# Reshaping a nanobody against a NifU N-terminal domain

The surface this nanobody covers is largely helical, with nonpolar side chains interspersed among polar ones and loops around its edges. It belongs to a NifU N-terminal domain-containing protein from Fundidesulfovibrio, part of the NIF system for iron-sulfur cluster assembly. All structures here were computed rather than measured, so every effect on binding is a prediction.

Target sequence: MSTRVKDSFAQLIRPVDNFNAEGVHGCTTCKKAITLQLRIVDEKVEEAGGKAEGCFYSRQCLAALISMIKGMSIYDLYPMTNADLRPHLAVVKDDYDCDVFTIGALKLALRDYEKKMAA

Starting nanobody: QVQLVETGGGSVQAGDSLTLSCAASERLDSNYVLGWYRQVPGKEREPVAALTLLLDVTNYADSVEGRFTISRDNAKNTMYLRMSSLKPEDTAVYYCAAIRAGFGGGNKTYWGQGTQVTVSS

Residues are numbered sequentially along each chain, without an antibody numbering scheme. At the start, CDR2 lay against the target's Phe9, the stretch from Ala63 to Met68, and His88 to Ala90. CDR3 reached the target's Met80, Asp84, Pro87 and His88. Each round mutated the running best and was compared with it.

## Round 1: Leu54Tyr/Asp56Tyr/Asn59Trp

With these three CDR2 mutations, predicted affinity was far lower. The binder's Leu54 had rested against the target's Ala64, Ser67, Met68 and His88, while Asn59 hydrogen-bonded to Thr3 and the backbone of Leu89 and Ala90. Asp56 had no stable contact.

The variant could not be placed reliably on the target. Three new aromatic rings may have been too bulky, but this round could not single out a culprit.

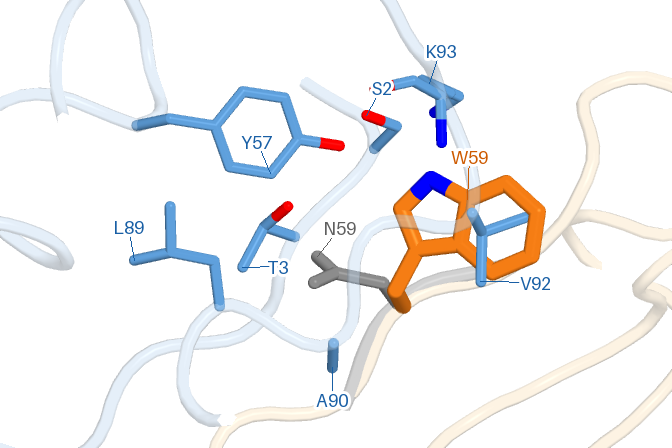
Asn59Trp, laid onto the earlier pose near target Thr3, Leu89 and Ala90, with the old side chain gray, the new one orange and target residues blue. Only one of the repeated predictions is pictured each time, with dashes for its possible hydrogen bonds; a bond that most other predictions lack is treated as absent in the text.

## Round 2: Ala101His

Ala101His was predicted to weaken binding. The small CDR3 alanine had sat against the target's Pro87 and His88, and with histidine the binding position became uncertain. The ring may have lacked room in these surroundings.

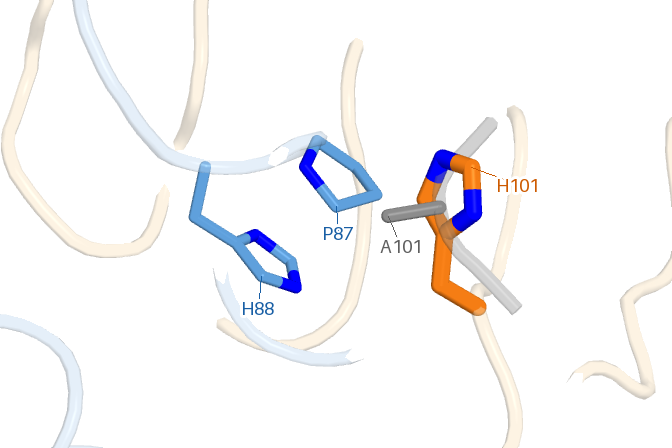
Ala101His beside target Pro87 and His88.

## Round 3: Leu51Val

Leu51Val was predicted to be harmless, with about the same affinity. Leucine and valine at this CDR2 position both only grazed the target's Ala90, so shortening the side chain probably gave up little. The starting design remained the running best.

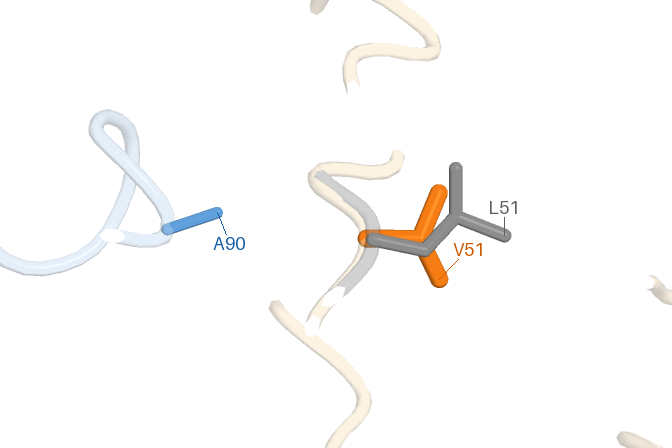
Leu51Val near target Ala90.

## Round 4: Gly104His

Gly104His came out ahead in the prediction and became the running best. The CDR3 glycine had offered a backbone hydrogen bond to the target's Asp84. Histidine kept that bond and also leaned on Pro79, and a flat ring against a proline is a plausible source of the gain.

Elsewhere, the binder's Asn59 gained a hydrogen bond to the target's Gln60 and lost the one to the Leu89 backbone.

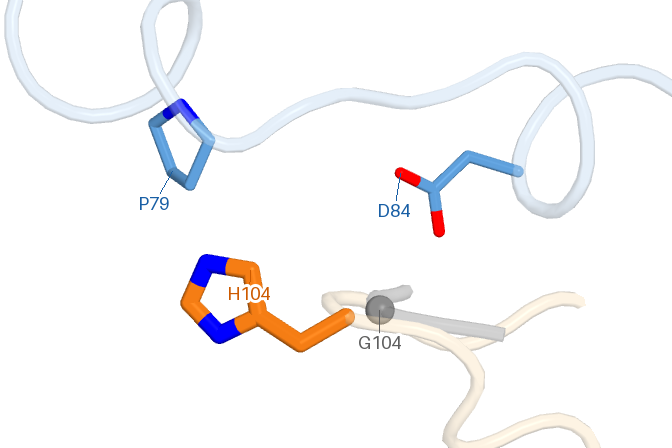
Gly104His with target Pro79 and Asp84.

## Round 5: Asn107Thr

Predicted affinity was lower with Asn107Thr. In the running best, this CDR3 asparagine only brushed the target's Ala83 and Pro87. Threonine sat more firmly against Pro87 yet fared worse, so the contacts did not explain the loss.

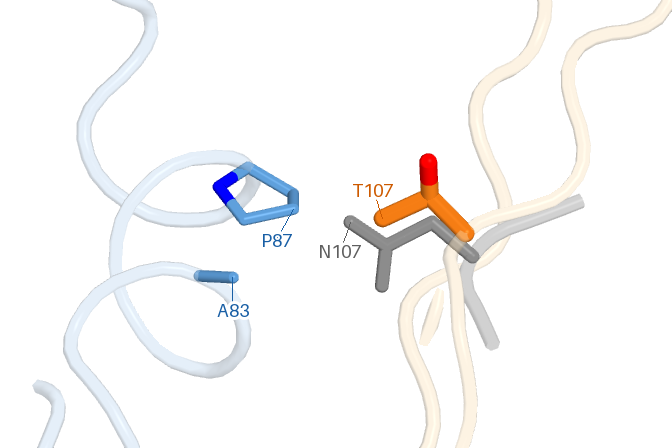
Asn107Thr near target Ala83 and Pro87.

## Round 6: Ala101His

Tried again, now alongside His104, Ala101His came out far behind in the prediction. Alanine's contacts with the target's Pro87 and His88 again gave way to an unresolved pose. The mutation at position 104 had evidently not made this histidine acceptable.

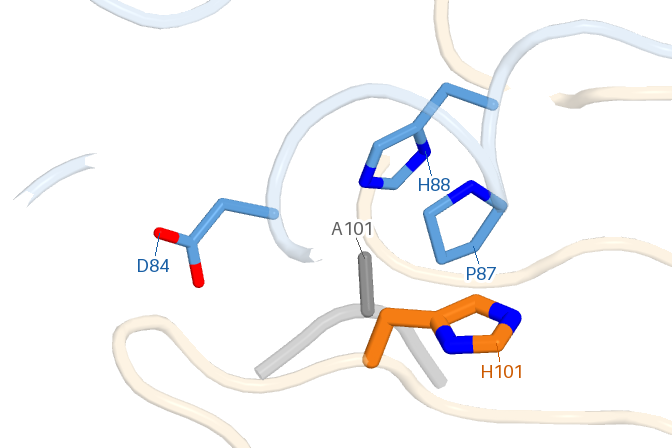
Ala101His with target Asp84, Pro87 and His88.

## Round 7: Phe103Ile

Phe103Ile left predicted affinity essentially unchanged and was not kept. The CDR3 phenylalanine had lain against the target's Met72, Asp76 and Met80, whereas isoleucine only skimmed Met68 and Asp84. Meanwhile, the binder's His104 gained a hydrogen bond to the target's Asp76 backbone, which may have offset the lost packing.

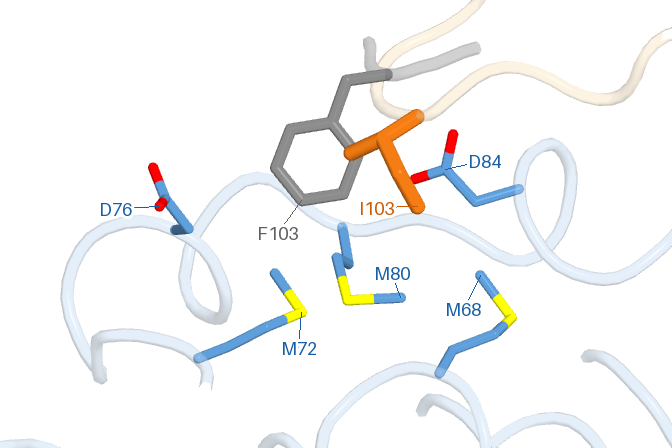
Phe103Ile among target Met68, Met72, Asp76, Met80 and Asp84.

## Round 8: Asn107Ser

The mutation Asn107Ser was predicted to be harmful. Asparagine had lightly touched the target's Ala83 and Pro87, and serine retained only a faint contact with Pro87. The binder's Val33 gained packing against the target's His88, and Asn59 regained its bond to the Leu89 backbone, without rescuing the design.

With threonine and serine both behind, asparagine's longer amide side chain seemed to matter, although its contacts did not show why.

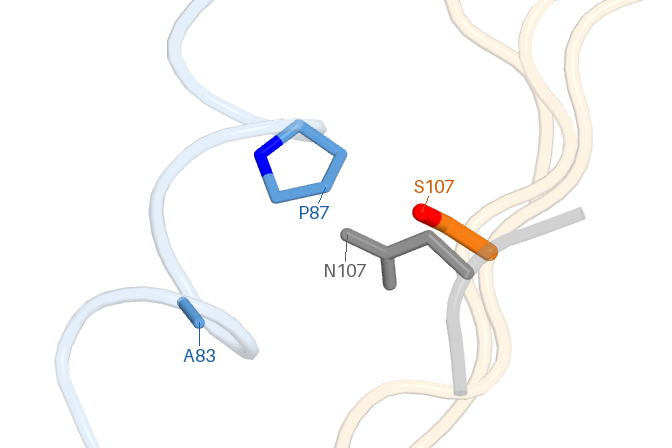
Asn107Ser near target Ala83 and Pro87.

## Round 9: Thr52Asn/Leu55Ile/Ala101His

Together, these mutations were predicted to strengthen binding, and all three entered the running best. In CDR2, Thr52 had simply rested against the target's His88, whereas Asn52 hydrogen-bonded to it. Ile55 kept leucine's contacts with the target's Gln60, Ala63 and Ala64 and also reached the nonpolar Leu12.

In CDR3, His101 lay against the target's Pro87 and His88, as alanine had. The binder's Asn107 settled onto Pro87 and hydrogen-bonded to the Ala83 backbone, while Gly105 lost a backbone bond to the target's Asp84.

His101 had been unfavorable twice as a single mutation, so the CDR2 changes may have shifted the fit enough to accommodate it. None of the three could be credited individually.

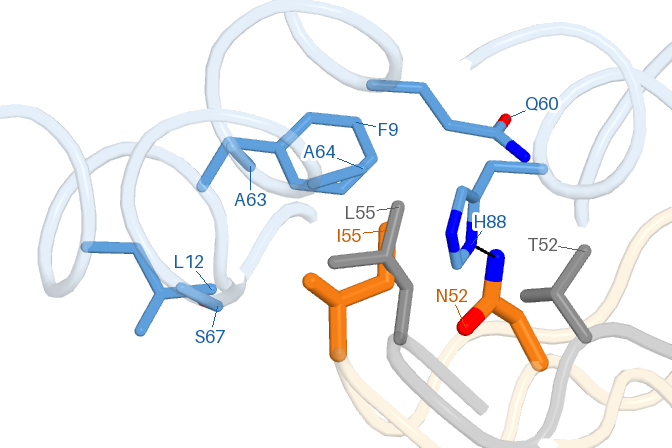
Leu55Ile and Thr52Asn with target Leu12, Gln60, Ala63, Ala64 and His88.

## Round 10: Leu54Trp

Leu54Trp sharply lowered predicted affinity. Leucine had nestled among the target's Ala64, Ser67, Met68 and His88, and the tryptophan variant found no dependable binding position. Tryptophan is also hydrophobic, so size or shape was the likelier problem.

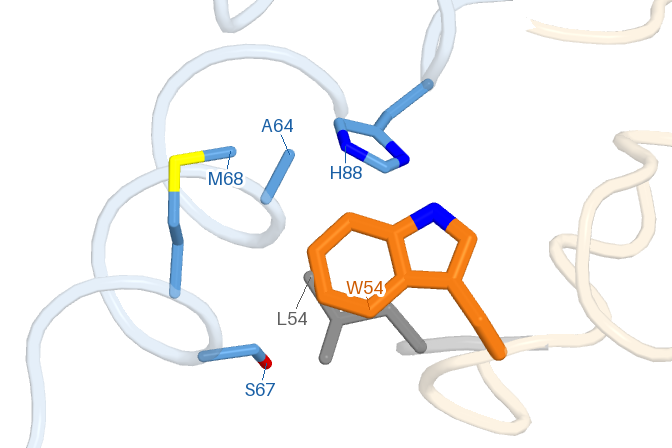
Leu54Trp among target Ala64, Ser67, Met68 and His88.

## Round 11: Asn107Lys

The Asn107Lys variant fell far behind in the prediction. Asparagine had been hydrogen-bonding to the target's Ala83 backbone and resting on Pro87, but lysine left the pose uncertain. A long, charged side chain probably could not reproduce that close fit. Neither shorter nor longer replacements had matched the amide.

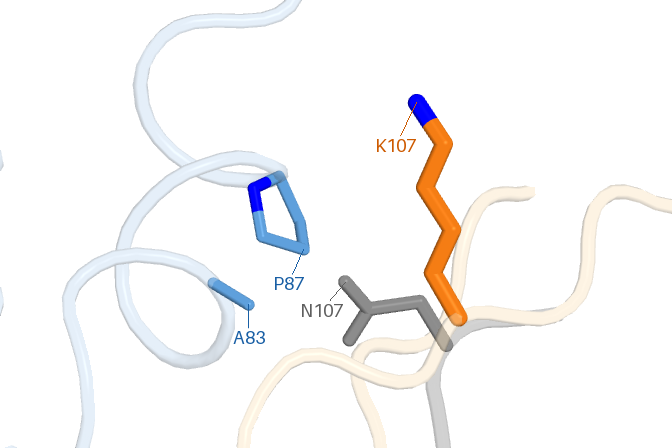
Asn107Lys, laid onto the earlier pose beside target Ala83 and Pro87.

## Round 12: Ile99Trp

Ile99Trp was predicted to be very harmful. This CDR3 isoleucine had made a nonpolar contact with the target's Pro87, and no convincing complex emerged with tryptophan. The binder's His101 and Asn107 leaned on the same proline, perhaps leaving little space for a large ring system.

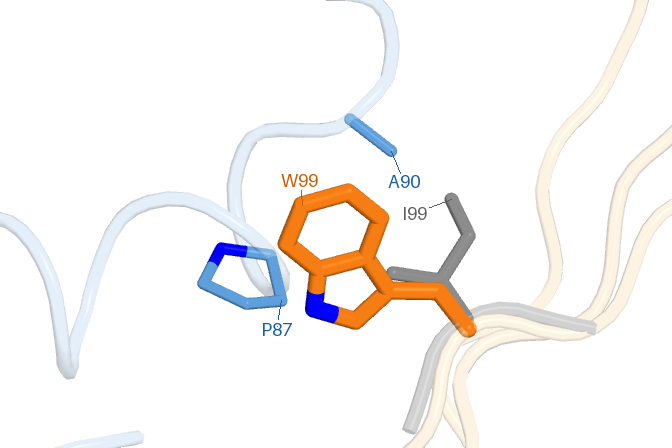
Ile99Trp, laid onto the earlier pose near target Pro87 and Ala90.

## Round 13: Asn59Ile

Predicted binding was much weaker with Asn59Ile. The CDR2 asparagine had hydrogen-bonded to the target's Gln60 while lying against Val91. Isoleucine might suit a valine neighbor, but its side chain cannot form hydrogen bonds, and the variant could not be positioned with confidence.

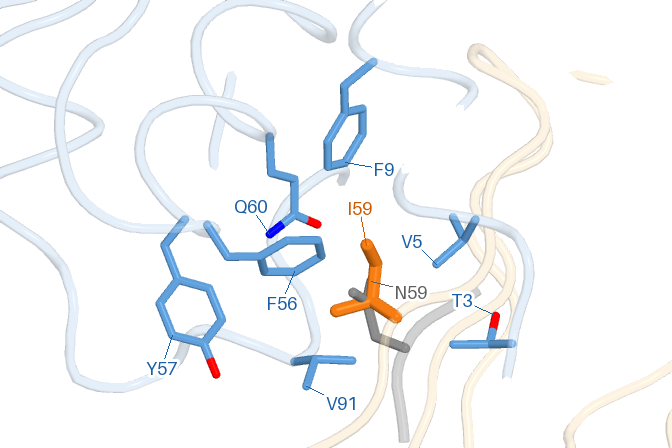
Asn59Ile with target residues including Tyr57, Gln60 and Val91.

## Round 14: Asn59Ser

Asn59Ser also came out far behind in the prediction. Asparagine's contacts with the target's Gln60 and Val91 were again replaced by an uncertain pose. Serine is polar but shorter, so the two results at this position suggested a need for both hydrogen bonding and the right reach.

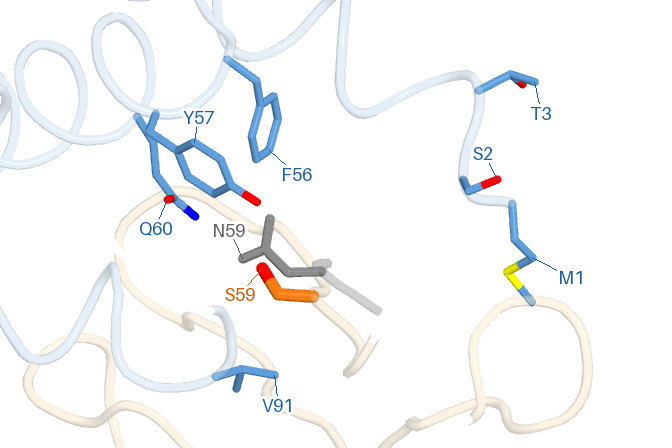
Asn59Ser with target residues including Thr3, Gln60 and Val91.

## Round 15: Gly106Arg

Predicted affinity was higher with Gly106Arg, which joined the running best. Neither glycine nor arginine at this CDR3 position made a lasting contact with the target. Nearby, however, the binder's His104 gained packing against the target's Asp76 and Met80, and Gly105 recovered its backbone hydrogen bond to Asp84.

The benefit was therefore probably indirect. Replacing a flexible glycine may have steadied the loop in a shape that suited its neighbors.

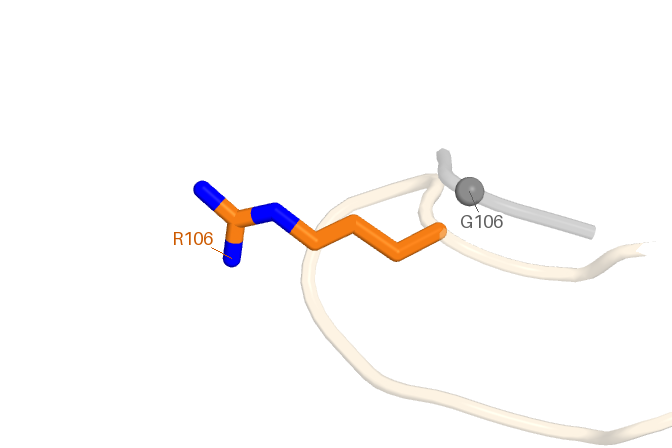
Gly106Arg, with no target residue close enough to be drawn.

## Round 16: Leu54Phe/Ile55Met/Gly102His

This combination was predicted to weaken binding greatly. The binder's Leu54 had touched the target's Ser67 and His88. Ile55 had lain against Leu12, Gln60, Ala63 and Ala64, with a backbone hydrogen bond to Ser8, while Gly102 had only grazed Met68 and Asp84.

The variant had no reliable pose. Another aromatic at position 54 was a reasonable suspect, but either of the other mutations could have contributed.

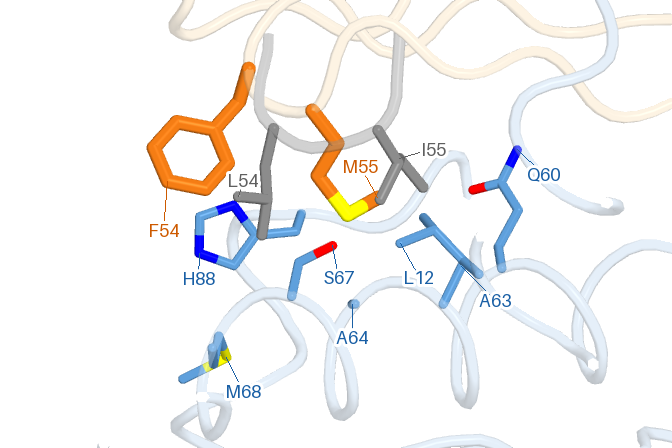
Ile55Met and Leu54Phe with target Leu12, Gln60, Ala64, Ser67 and His88.

## Round 17: Leu54Tyr

On its own, Leu54Tyr gave far lower predicted affinity. Leucine had fitted against the target's Ser67 and His88, and tyrosine left the complex poorly defined. Every variant with an aromatic here had fared much worse, consistent with a space better suited to a compact aliphatic side chain.

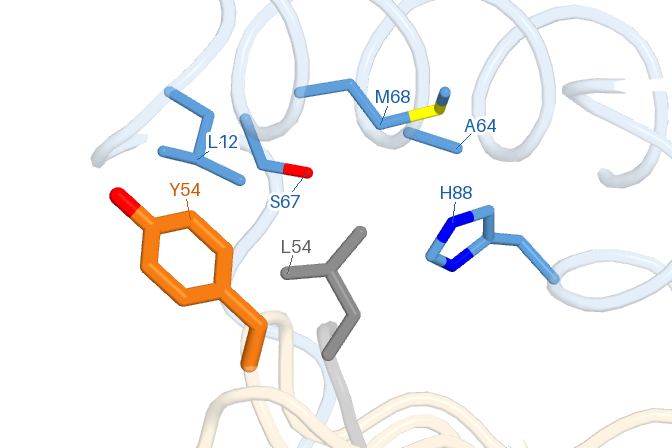
Leu54Tyr with target Leu12, Ala64, Ser67, Met68 and His88.

## The resulting design

The overall best was the design from round 15, carrying Thr52Asn/Leu55Ile/Ala101His/Gly104His/Gly106Arg. It came out far ahead of the starting nanobody in the prediction, and its modeled interface was moderately confident.

Final nanobody: QVQLVETGGGSVQAGDSLTLSCAASERLDSNYVLGWYRQVPGKEREPVAALNLLIDVTNYADSVEGRFTISRDNAKNTMYLRMSSLKPEDTAVYYCAAIRHGFHGRNKTYWGQGTQVTVSS

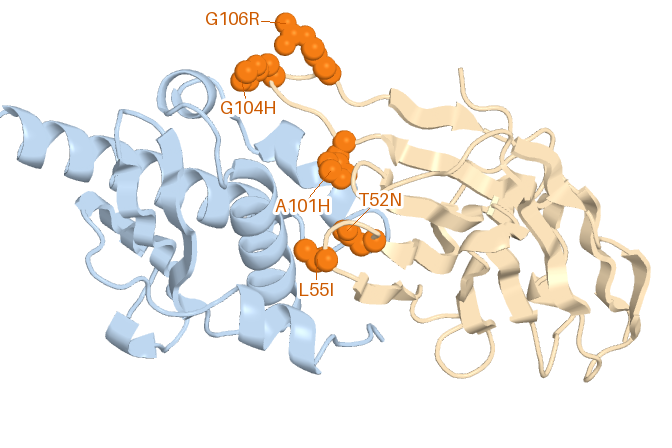
The whole final complex, with the target pale blue, the binder pale orange and side chains that differ from the start as orange spheres.

## What this target wants from a binder

In CDR2, the predictions favor aliphatic side chains against the target's helices: Leu54 beside Ser67 and His88, and Ile55 against Leu12, Ala63 and Ala64. Amides supply the polar contacts, with Asn59 bonding to the target's Gln60 and Asn52 to His88. The evidence for Asn52 and Ile55 comes only from their combination with His101.

In CDR3, the predictions favor surrounding the target's Pro87 with Ile99, His101 and Asn107, whose amide is suited to bonding with the Ala83 backbone. His104 covers the target's Asp76, Pro79 and Met80, while the binder's backbone at 104 and 105 bonds to Asp84. Arg106 appears to help indirectly, and positions 51 and 103 each tolerated a smaller hydrophobic residue.

The predictions argue against aromatics at binder position 54, tryptophan at 99, the tested replacements for Asn59 and Asn107, and His101 without its accompanying CDR2 mutations.